Substitutions in a minibinder against a plant bHLH ACT-like domain

The target is an ACT-like domain-containing bHLH transcription factor from Brassicales, possibly represented by just one domain. The site comprises a helix and a neighboring strand.

Target sequence: MVASGQKKRAHQEKPHFLNPRHSKLSNHEQSMVHREALLYTSMLKLKIEALQRKTEVFKIIKREPLHQFQDVKVEKIGEKFQVKIKSLKGEDKLINILEAFEEMGLSVAQARASCQDTFVMEAIVVPRSKDKLWSVDDMTDTLVKALYPL

Starting 91-residue minibinder: SIERLFEMLIRTAENAPGPPGEPELNRPPDSAREFPLILLVSRGDAAIWVNLGFDSLREMRRAAELAKRRFREAGLEVIDLSPEALAAAAN

Here is the predicted structure of the unmutated complex.
Amino acid sequence: MVASGQKKRAHQEKPHFLNPRHSKLSNHEQSMVHREALLYTSMLKLKIEALQRKTEVFKIIKREPLHQFQDVKVEKIGEKFQVKIKSLKGEDKLINILEAFEEMGLSVAQARASCQDTFVMEAIVVPRSKDKLWSVDDMTDTLVKALYPL
Amino acid sequence: SIERLFEMLIRTAENAPGPPGEPELNRPPDSAREFPLILLVSRGDAAIWVNLGFDSLREMRRAAELAKRRFREAGLEVIDLSPEALAAAAN
């Protein structure tokens, strides 16, 4: 039997957030015993909201354009750019990304997009004009803003 | 709205670059959910795969008919690879 190997379960210690200081709330525990699904859904919504607020505060504190780690990845491959996007579901996200490509003067050579329970997209784009030099960082910033318009 | 999405897809395909490169992404998206509409929209060498999820079969069918009409009126090739369309073609 070959070793199955996997693993990086790394150091994701879920541990003890509930123990030292944010330990269980006894009243909270009792009220939630019978509504496991509602609790889970509520916790996910709160985590999403907290992450969104952290992103907003981070932009203010750093005073730099914020790069959304893991939401948008752009790589230059020769004269082309490969764009990968994974984000939460949103109704206009595909439209906004396509509009951003158009505004940046990028033509789409190939793309795959899935707009179901998440928004997932991969595209190969090519600048229409050699006069404009796009950095990966500028393109990433523009695409992140297209994903999360204010 | 789905109509605005289809208009953007039309403009994107019309602005496609010249001769083909490697066909790295010329394959359908990996997963479909309950009522997926899976379309390949192309013009020349450009290819865009779109997988849209709907809450009902009726909504998916309406979107499929609208997409086929609008894309073909714009001179684009469209292929419907949704499970429902494939099942219908097998009859």
């Amino acid at each position: 039997m070959v070793a199955s190997g996997q693993k990086k379960r790394a150091h994701q210690e879920k541990p003890h957030f509930l123990n030292p200081r944010h330990s269980k709330l006894s009243n909270h525990e009792q009220s939630m015993v019978h509504r496991e699904a509602l609790l889970y859904t509520s916790m996910l919504k709160l985590k999403i909201e907290a992450l969104q607020r952290k992103t907003e505060v981070f932009k203010i504190i750093k005073r730099e354009p914020l790069h959304q780690f893991q939401d948008v990845k752009v790589e230059k491959i020769g004269e082309k750019f490969q764009v990968k996007i994974k984000s939460l579901k949103g109704e206009d996200k595909l439209i906004n990304i396509l509009e951003a490509f158009e505004e940046m003067g990028l033509s789409v050579a190939q793309a795959r997009a899935s707009c179901q329970d998440t928004f997932v997209m991969e595209a190969i784009v090519v600048p229409r004009s050699k006069d404009k030099l796009w950095s990966v960082d500028d393109m990433t910033d523009t695409l992140v803003k297209a994903l999360y318009p204010l | 709205s789905i109509e605005r999405l289809f208009e953007m897809l039309i403009r994107t395909a019309e602005n496609a670059p010249g001769p083909p490169g490697e066909p790295e992404l010329n394959r359908p998206p990996d997963s479909a959910r309950e009522f997926p509409l899976i379309l390949l929209v192309s013009r020349g060498d450009a290819a865009i795969w779109v997988n849209l999820g709907f809450d009902s079969l009726r909504e998916m069918r309406r979107a499929a008919e609208l997409a086929k009409r609008r894309f073909r009126e714009a001179g684009l090739e469209v292929i419907d690879l949704s499970p429902e369309a494939l099942a219908a073609a097998a009859n």

The binder's first helix lies against target Leu94 to Glu102, while its second strand pairs with target Ala109 to Cys115. All structures and binding changes here are computed predictions, not observations. Each round alters the template, the best binder so far.

In round 1, p.Leu9Trp/p.Pro28Trp/p.Asn51Ile is predicted to make the binder a far looser partner. In the template, Leu9 rests on target Leu98, Pro28 grazes target Arg112, and Asn51 hydrogen-bonds to target Gln116. The variant cannot be placed reliably, so crowding by tryptophan and loss of the polar contact are only possibilities.

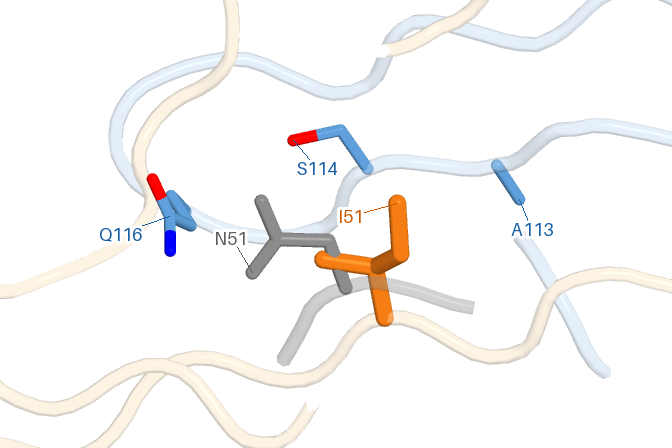
The p.Asn51Ile variant is overlaid on the earlier pose, with the old side chain gray, the new one orange, and target Ala113, Ser114 and Gln116 blue. Dashes in these pictures mark polar contacts in a single prediction; the description keeps to bonds found in a majority of the models.

In round 2, p.Glu24Asn is computed to be neutral for binding and is not kept. Either loop residue makes a backbone hydrogen bond with target Gln110, suggesting that the charge matters little in this template.

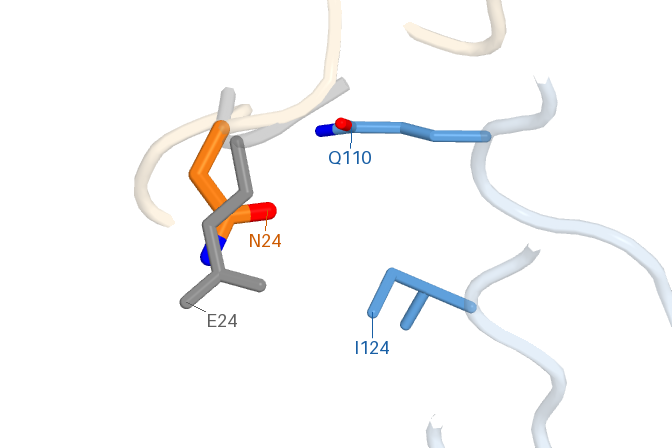
Target Gln110 and Ile124 appear with p.Glu24Asn, the old binder overlaid on the new pose.

In round 3, the p.Leu5Phe variant's predicted affinity decreases sharply. Leu5, in the binder's first helix, nestles against target Leu94 and Ile95. No dependable pose emerges with phenylalanine, whose ring may be too bulky for this hydrophobic patch.

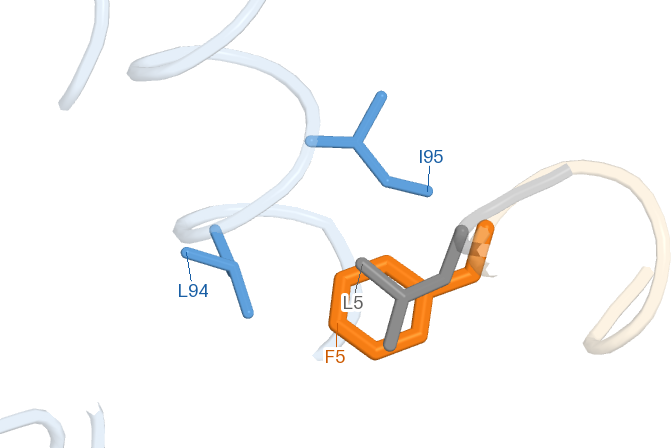
The p.Leu5Phe variant is overlaid on the earlier pose, with target Leu94 and Ile95.

With p.Met8His/p.Ala16Glu/p.Pro23Tyr in round 4, modelled binding is weaker than the template's. Binder Met8 lies against target Leu98 and Glu99, whereas the two loop positions make only glancing contact. Histidine may replace flexible methionine poorly, but the pose is uncertain and its effect is not isolated.

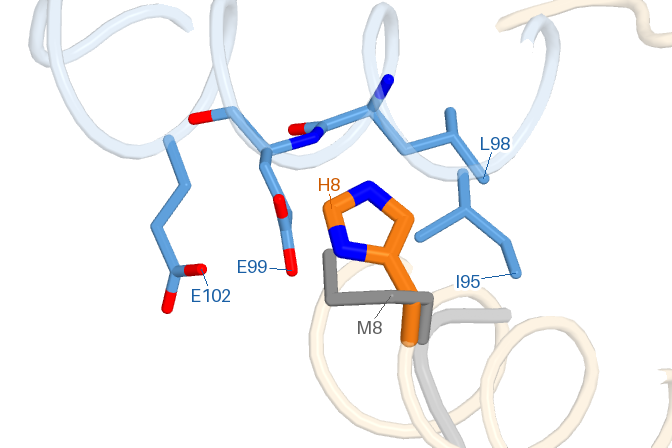
The p.Met8His variant is overlaid on the earlier pose, with target Ile95, Leu98, Glu99 and Glu102.

In round 5, p.Pro17Glu is expected to give the target a far tighter partner, and the variant becomes the template. The loop proline sits against target Ser107, Val108 and Ala109; glutamate instead makes a backbone hydrogen bond with that serine. Binder Asn51 loses its packing against target Gln116. Removing the proline ring may free the backbone to meet the target strand.

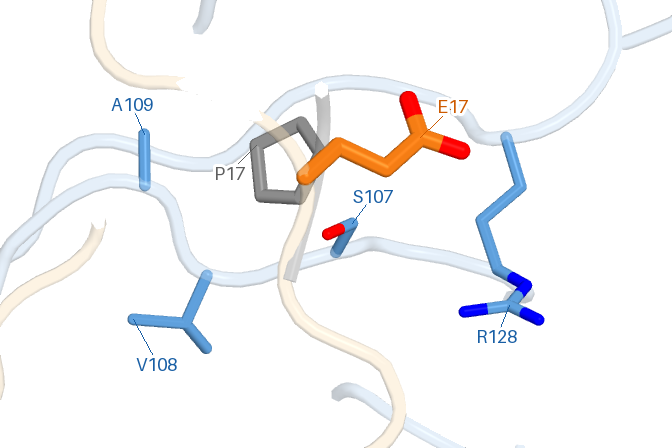
Target Ser107, Val108, Ala109 and Arg128 appear with p.Pro17Glu.

In round 6, p.Leu25Gln is predicted to be unfavorable for binding. The loop leucine contacts target Gln110, Arg112 and Glu122 through Ile124, while glutamine merely brushes target Glu49 and Glu122. Gains elsewhere in the shifted pose apparently cannot replace this nonpolar cover over the target's sheet.

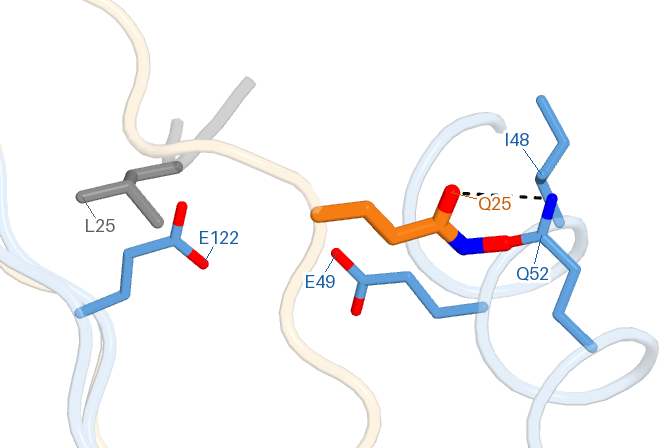
Target Ile48, Glu49, Gln52 and Glu122 appear with p.Leu25Gln, the old binder overlaid on the new pose.

In round 7, the p.Glu22Leu/p.Trp49Glu/p.Asn51Asp variant's computed affinity increases, and all three substitutions carry forward. Binder Glu49 retains tryptophan's strand pairing and contact with target Arg112, adding a salt bridge to it. Binder Asp51 keeps the hydrogen bond to target Gln116 and packs there too, while Leu22 only skims the target. The charge pair is a plausible contributor, but the pose also shifts, bringing binder Glu17 into backbone pairing with target Val108.

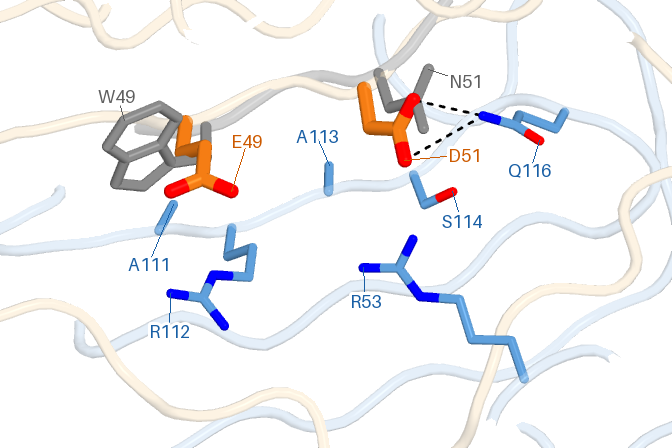
Target Arg53, Ala111, Arg112, Ala113, Ser114 and Gln116 appear with p.Trp49Glu/p.Asn51Asp, the old binder overlaid on the new pose.

With p.Arg4Phe/p.Arg27Ala/p.Glu49Tyr in round 8, predicted binding is weaker than the template's. The aromatic residues preserve packing against target Ile95 and Arg112, but salt bridges to target Asp92 and Arg112 disappear as the pose moves. Binder Arg27 has no stable contact to lose, so the missing charge pairs are the likelier cause.

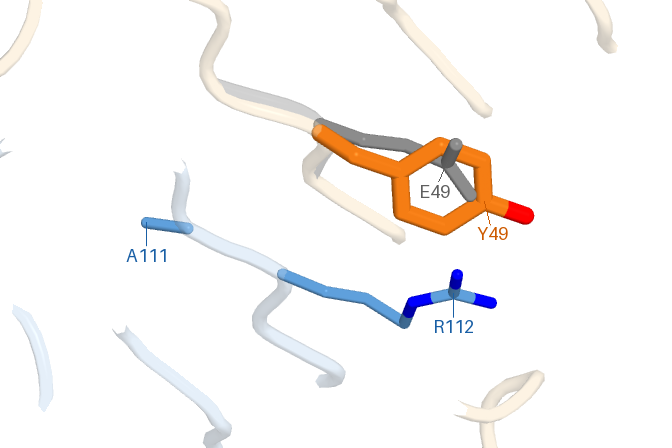
Target Ala111 and Arg112 appear with p.Glu49Tyr.

In round 9, p.Arg4Glu/p.Asp30Ser/p.Val50Ile is expected to leave the binder an essentially unchanged partner, and the template stays. Binder position 4 loses its salt bridge to target Asp92, position 30 loses a faint contact, and position 50 still grazes target Leu94 and Ala113. That bridge seems dispensable, although new loop contacts in the shifted pose may compensate.

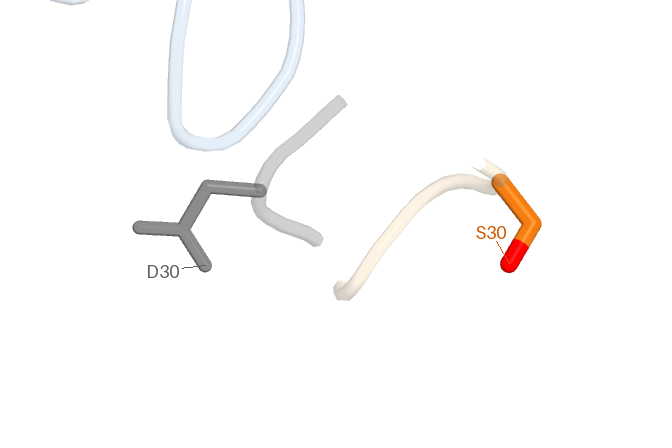
The p.Asp30Ser site has no target residue close enough to draw, with the old binder overlaid on the new pose.

In round 10, p.Glu17Gly/p.Ser31Asn/p.Leu86Lys is modelled as neutral for binding and is not adopted. Binder position 31 loses its hydrogen bond to target Gln116, and position 86 loses marginal contacts. Glycine gives up backbone pairing with target Ala109 but retains it with Val108, suggesting that round 5 owes more to removing proline than to adding charge.

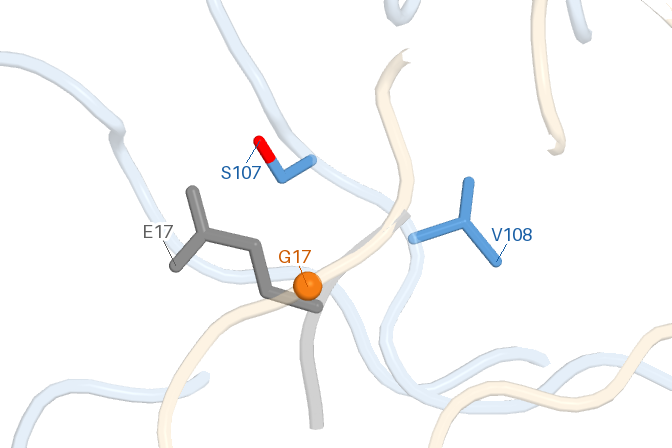
Target Ser107 and Val108 appear with p.Glu17Gly.

In round 11, the p.Gly21Ala/p.Leu22Pro/p.Ile48Leu variant's predicted affinity decreases. On the binder strand, leucine keeps isoleucine's contact with target Val108 but not Ala111. Binder positions 21 and 17 lose backbone hydrogen bonds to target Gln110 and Val108, respectively. A stiffer loop, altered side-chain branching or both could be responsible.

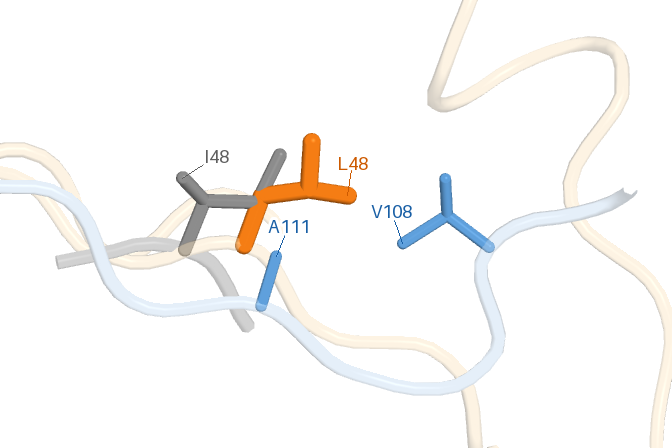
Target Val108 and Ala111 appear with p.Ile48Leu.

With p.Leu22Tyr/p.Ile48Thr/p.Val50Arg in round 12, computed binding is far weaker than the template's. Binder Leu22 is peripheral, but Ile48 rests on target Val108 and Ala111, and binder Val50 lies near target Leu94 and Ala113. Polar or charged groups probably suit this nonpolar surface badly, though no trustworthy pose confirms it.

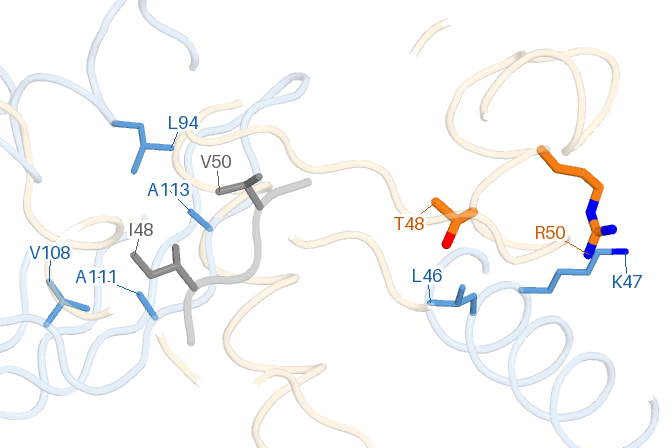
The p.Ile48Thr/p.Val50Arg substitutions are overlaid on the earlier pose, with target Leu46, Lys47, Leu94, Val108, Ala111 and Ala113.

In round 13, p.Leu5Phe/p.Asp30Gly/p.Glu49Gly is predicted to yield a far looser partner, with no reliable placement. The phenylalanine, damaging alone in round 3, may suffice to explain this. Glycine at binder position 49 also removes the side chain that pairs with target Arg112 and may loosen the strand.

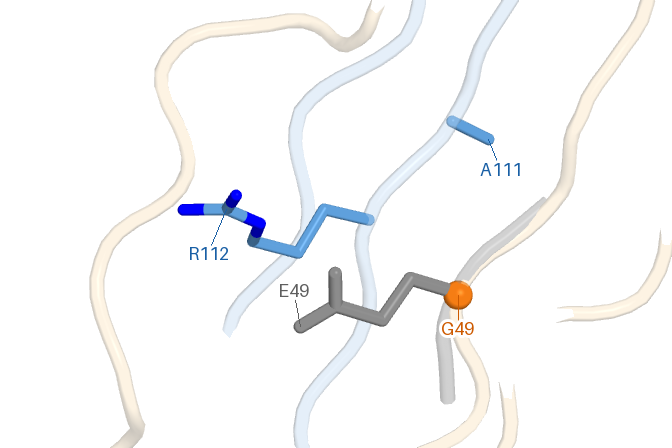
The p.Glu49Gly variant is overlaid on the earlier pose, with target Ala111 and Arg112.

In round 14, p.Pro28Trp/p.Pro36Leu/p.Val50Leu is computed to be unfavorable for binding. Binder position 28 trades target Arg53 for Val120, binder Leu36 settles against target Gln116, and position 50 remains in light contact. Binder Gly53 loses its backbone bond to target Cys115, so frayed strand pairing may outweigh the new packing.

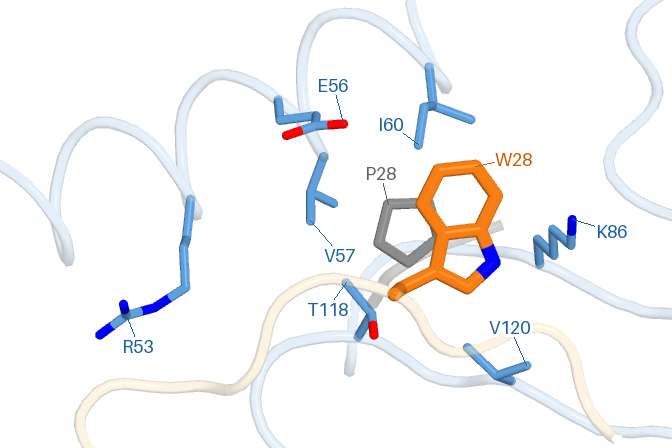
Target Arg53, Glu56, Val57, Ile60, Lys86, Thr118 and Val120 appear with p.Pro28Trp.

In round 15, the p.Pro29Lys/p.Asp51Asn/p.Ala89Trp variant's predicted affinity is maintained, and the template stands. Asparagine reproduces aspartate's contacts, including the hydrogen bond to target Gln116, so charge seems unnecessary there. Binder position 29 moves from target Arg53 to Ile60, and the tryptophan reaches target Tyr40, Met43 and Lys47, without net benefit.

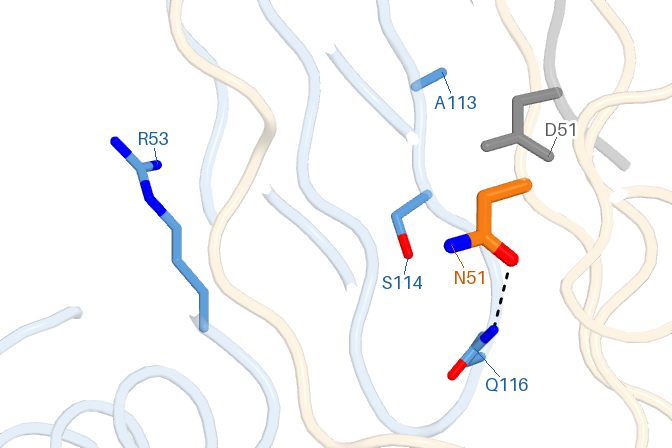
Target Arg53, Ala113, Ser114 and Gln116 appear with p.Asp51Asn.

With p.Met8Arg/p.Pro36Arg/p.Ala47Ser in round 16, modelled binding is stronger, and this variant becomes the template. Binder Arg8 preserves methionine's packing against target Ile95, Leu98 and Glu99 while adding salt bridges to target Glu99 and Glu102. Binder position 36 still grazes target Gln116, and position 47 keeps its strand pairing. Arginine's long stem and positive tip plausibly suit the partly nonpolar, partly acidic helix, although no substitution is isolated and the pose shifts.

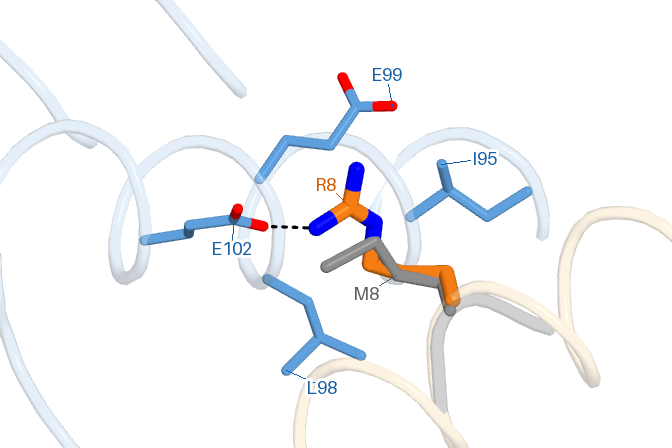
Target Ile95, Leu98, Glu99 and Glu102 appear with p.Met8Arg.

In round 17, p.Leu76Phe is expected to make the binder a looser partner. Neither side chain at this loop position steadily touches the target, so the contacts do not explain the result.

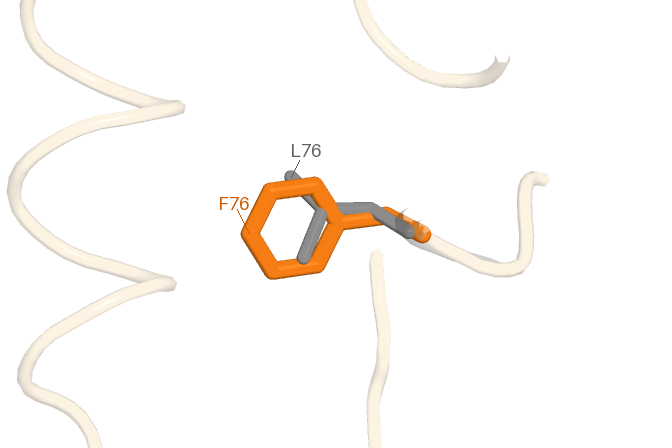
The p.Leu76Phe site has no target residue close enough to draw, with the old binder overlaid on the new pose.

In round 18, p.Glu17Met/p.Ser31Thr/p.Ser47Asn is predicted to be neutral for binding and is not retained. Binder position 31 loses contact with target Gln116. Methionine keeps the backbone bond to target Val108, and asparagine those to target Ala109 and Ala111, consistent with both positions acting through their main chain.

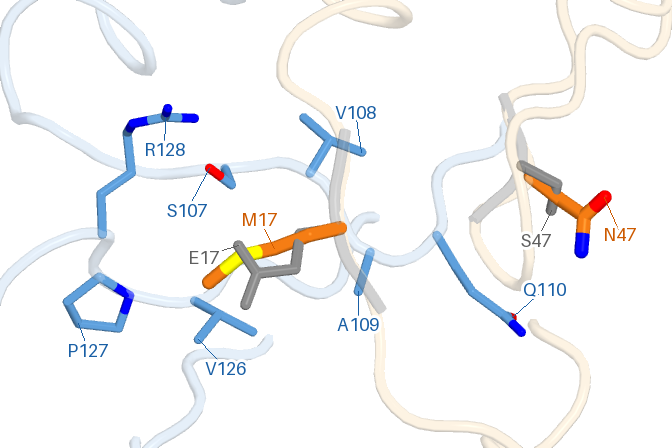
Target Ser107 through Gln110 and Val126 through Arg128 appear with p.Glu17Met/p.Ser47Asn.

The best design is the round 16 template, which carries p.Met8Arg/p.Pro17Glu/p.Glu22Leu/p.Pro36Arg/p.Ala47Ser/p.Trp49Glu/p.Asn51Asp. Its interface is confidently modelled, and its predicted binding is far better than the starting design's.

Final sequence: SIERLFERLIRTAENAEGPPGLPELNRPPDSAREFRLILLVSRGDASIEVDLGFDSLREMRRAAELAKRRFREAGLEVIDLSPEALAAAAN

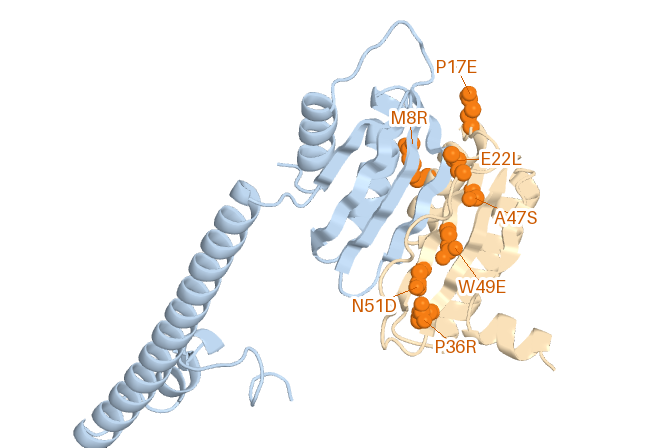
The final complex shows the target in pale blue and the binder in pale orange, with side chains that differ from the start as orange spheres.

The predictions favor a binder whose strand positions 47, 49, 51 and 53 pair with the backbone of target Ala109 to Cys115. Along that binder strand they prefer isoleucine at 48, glutamate at 49 opposite target Arg112, valine or isoleucine at 50, and aspartate or asparagine at 51. On the binder helix they favor leucines at 5 and 9 against target Leu94, Ile95 and Leu98, with arginines at 8 and 11 facing the acidic patch of target Glu99 and Glu102. In the binder loop, they favor leucine at 25 and a backbone free to hydrogen-bond at 17.

They disfavor proline at binder position 17, phenylalanine at 5 or 76, and glutamine at 25. Less certainly, because the evidence comes from combined substitutions, they also argue against stiffening positions 21 and 22, placing polar groups at 48 and 50, or removing the acid at 49.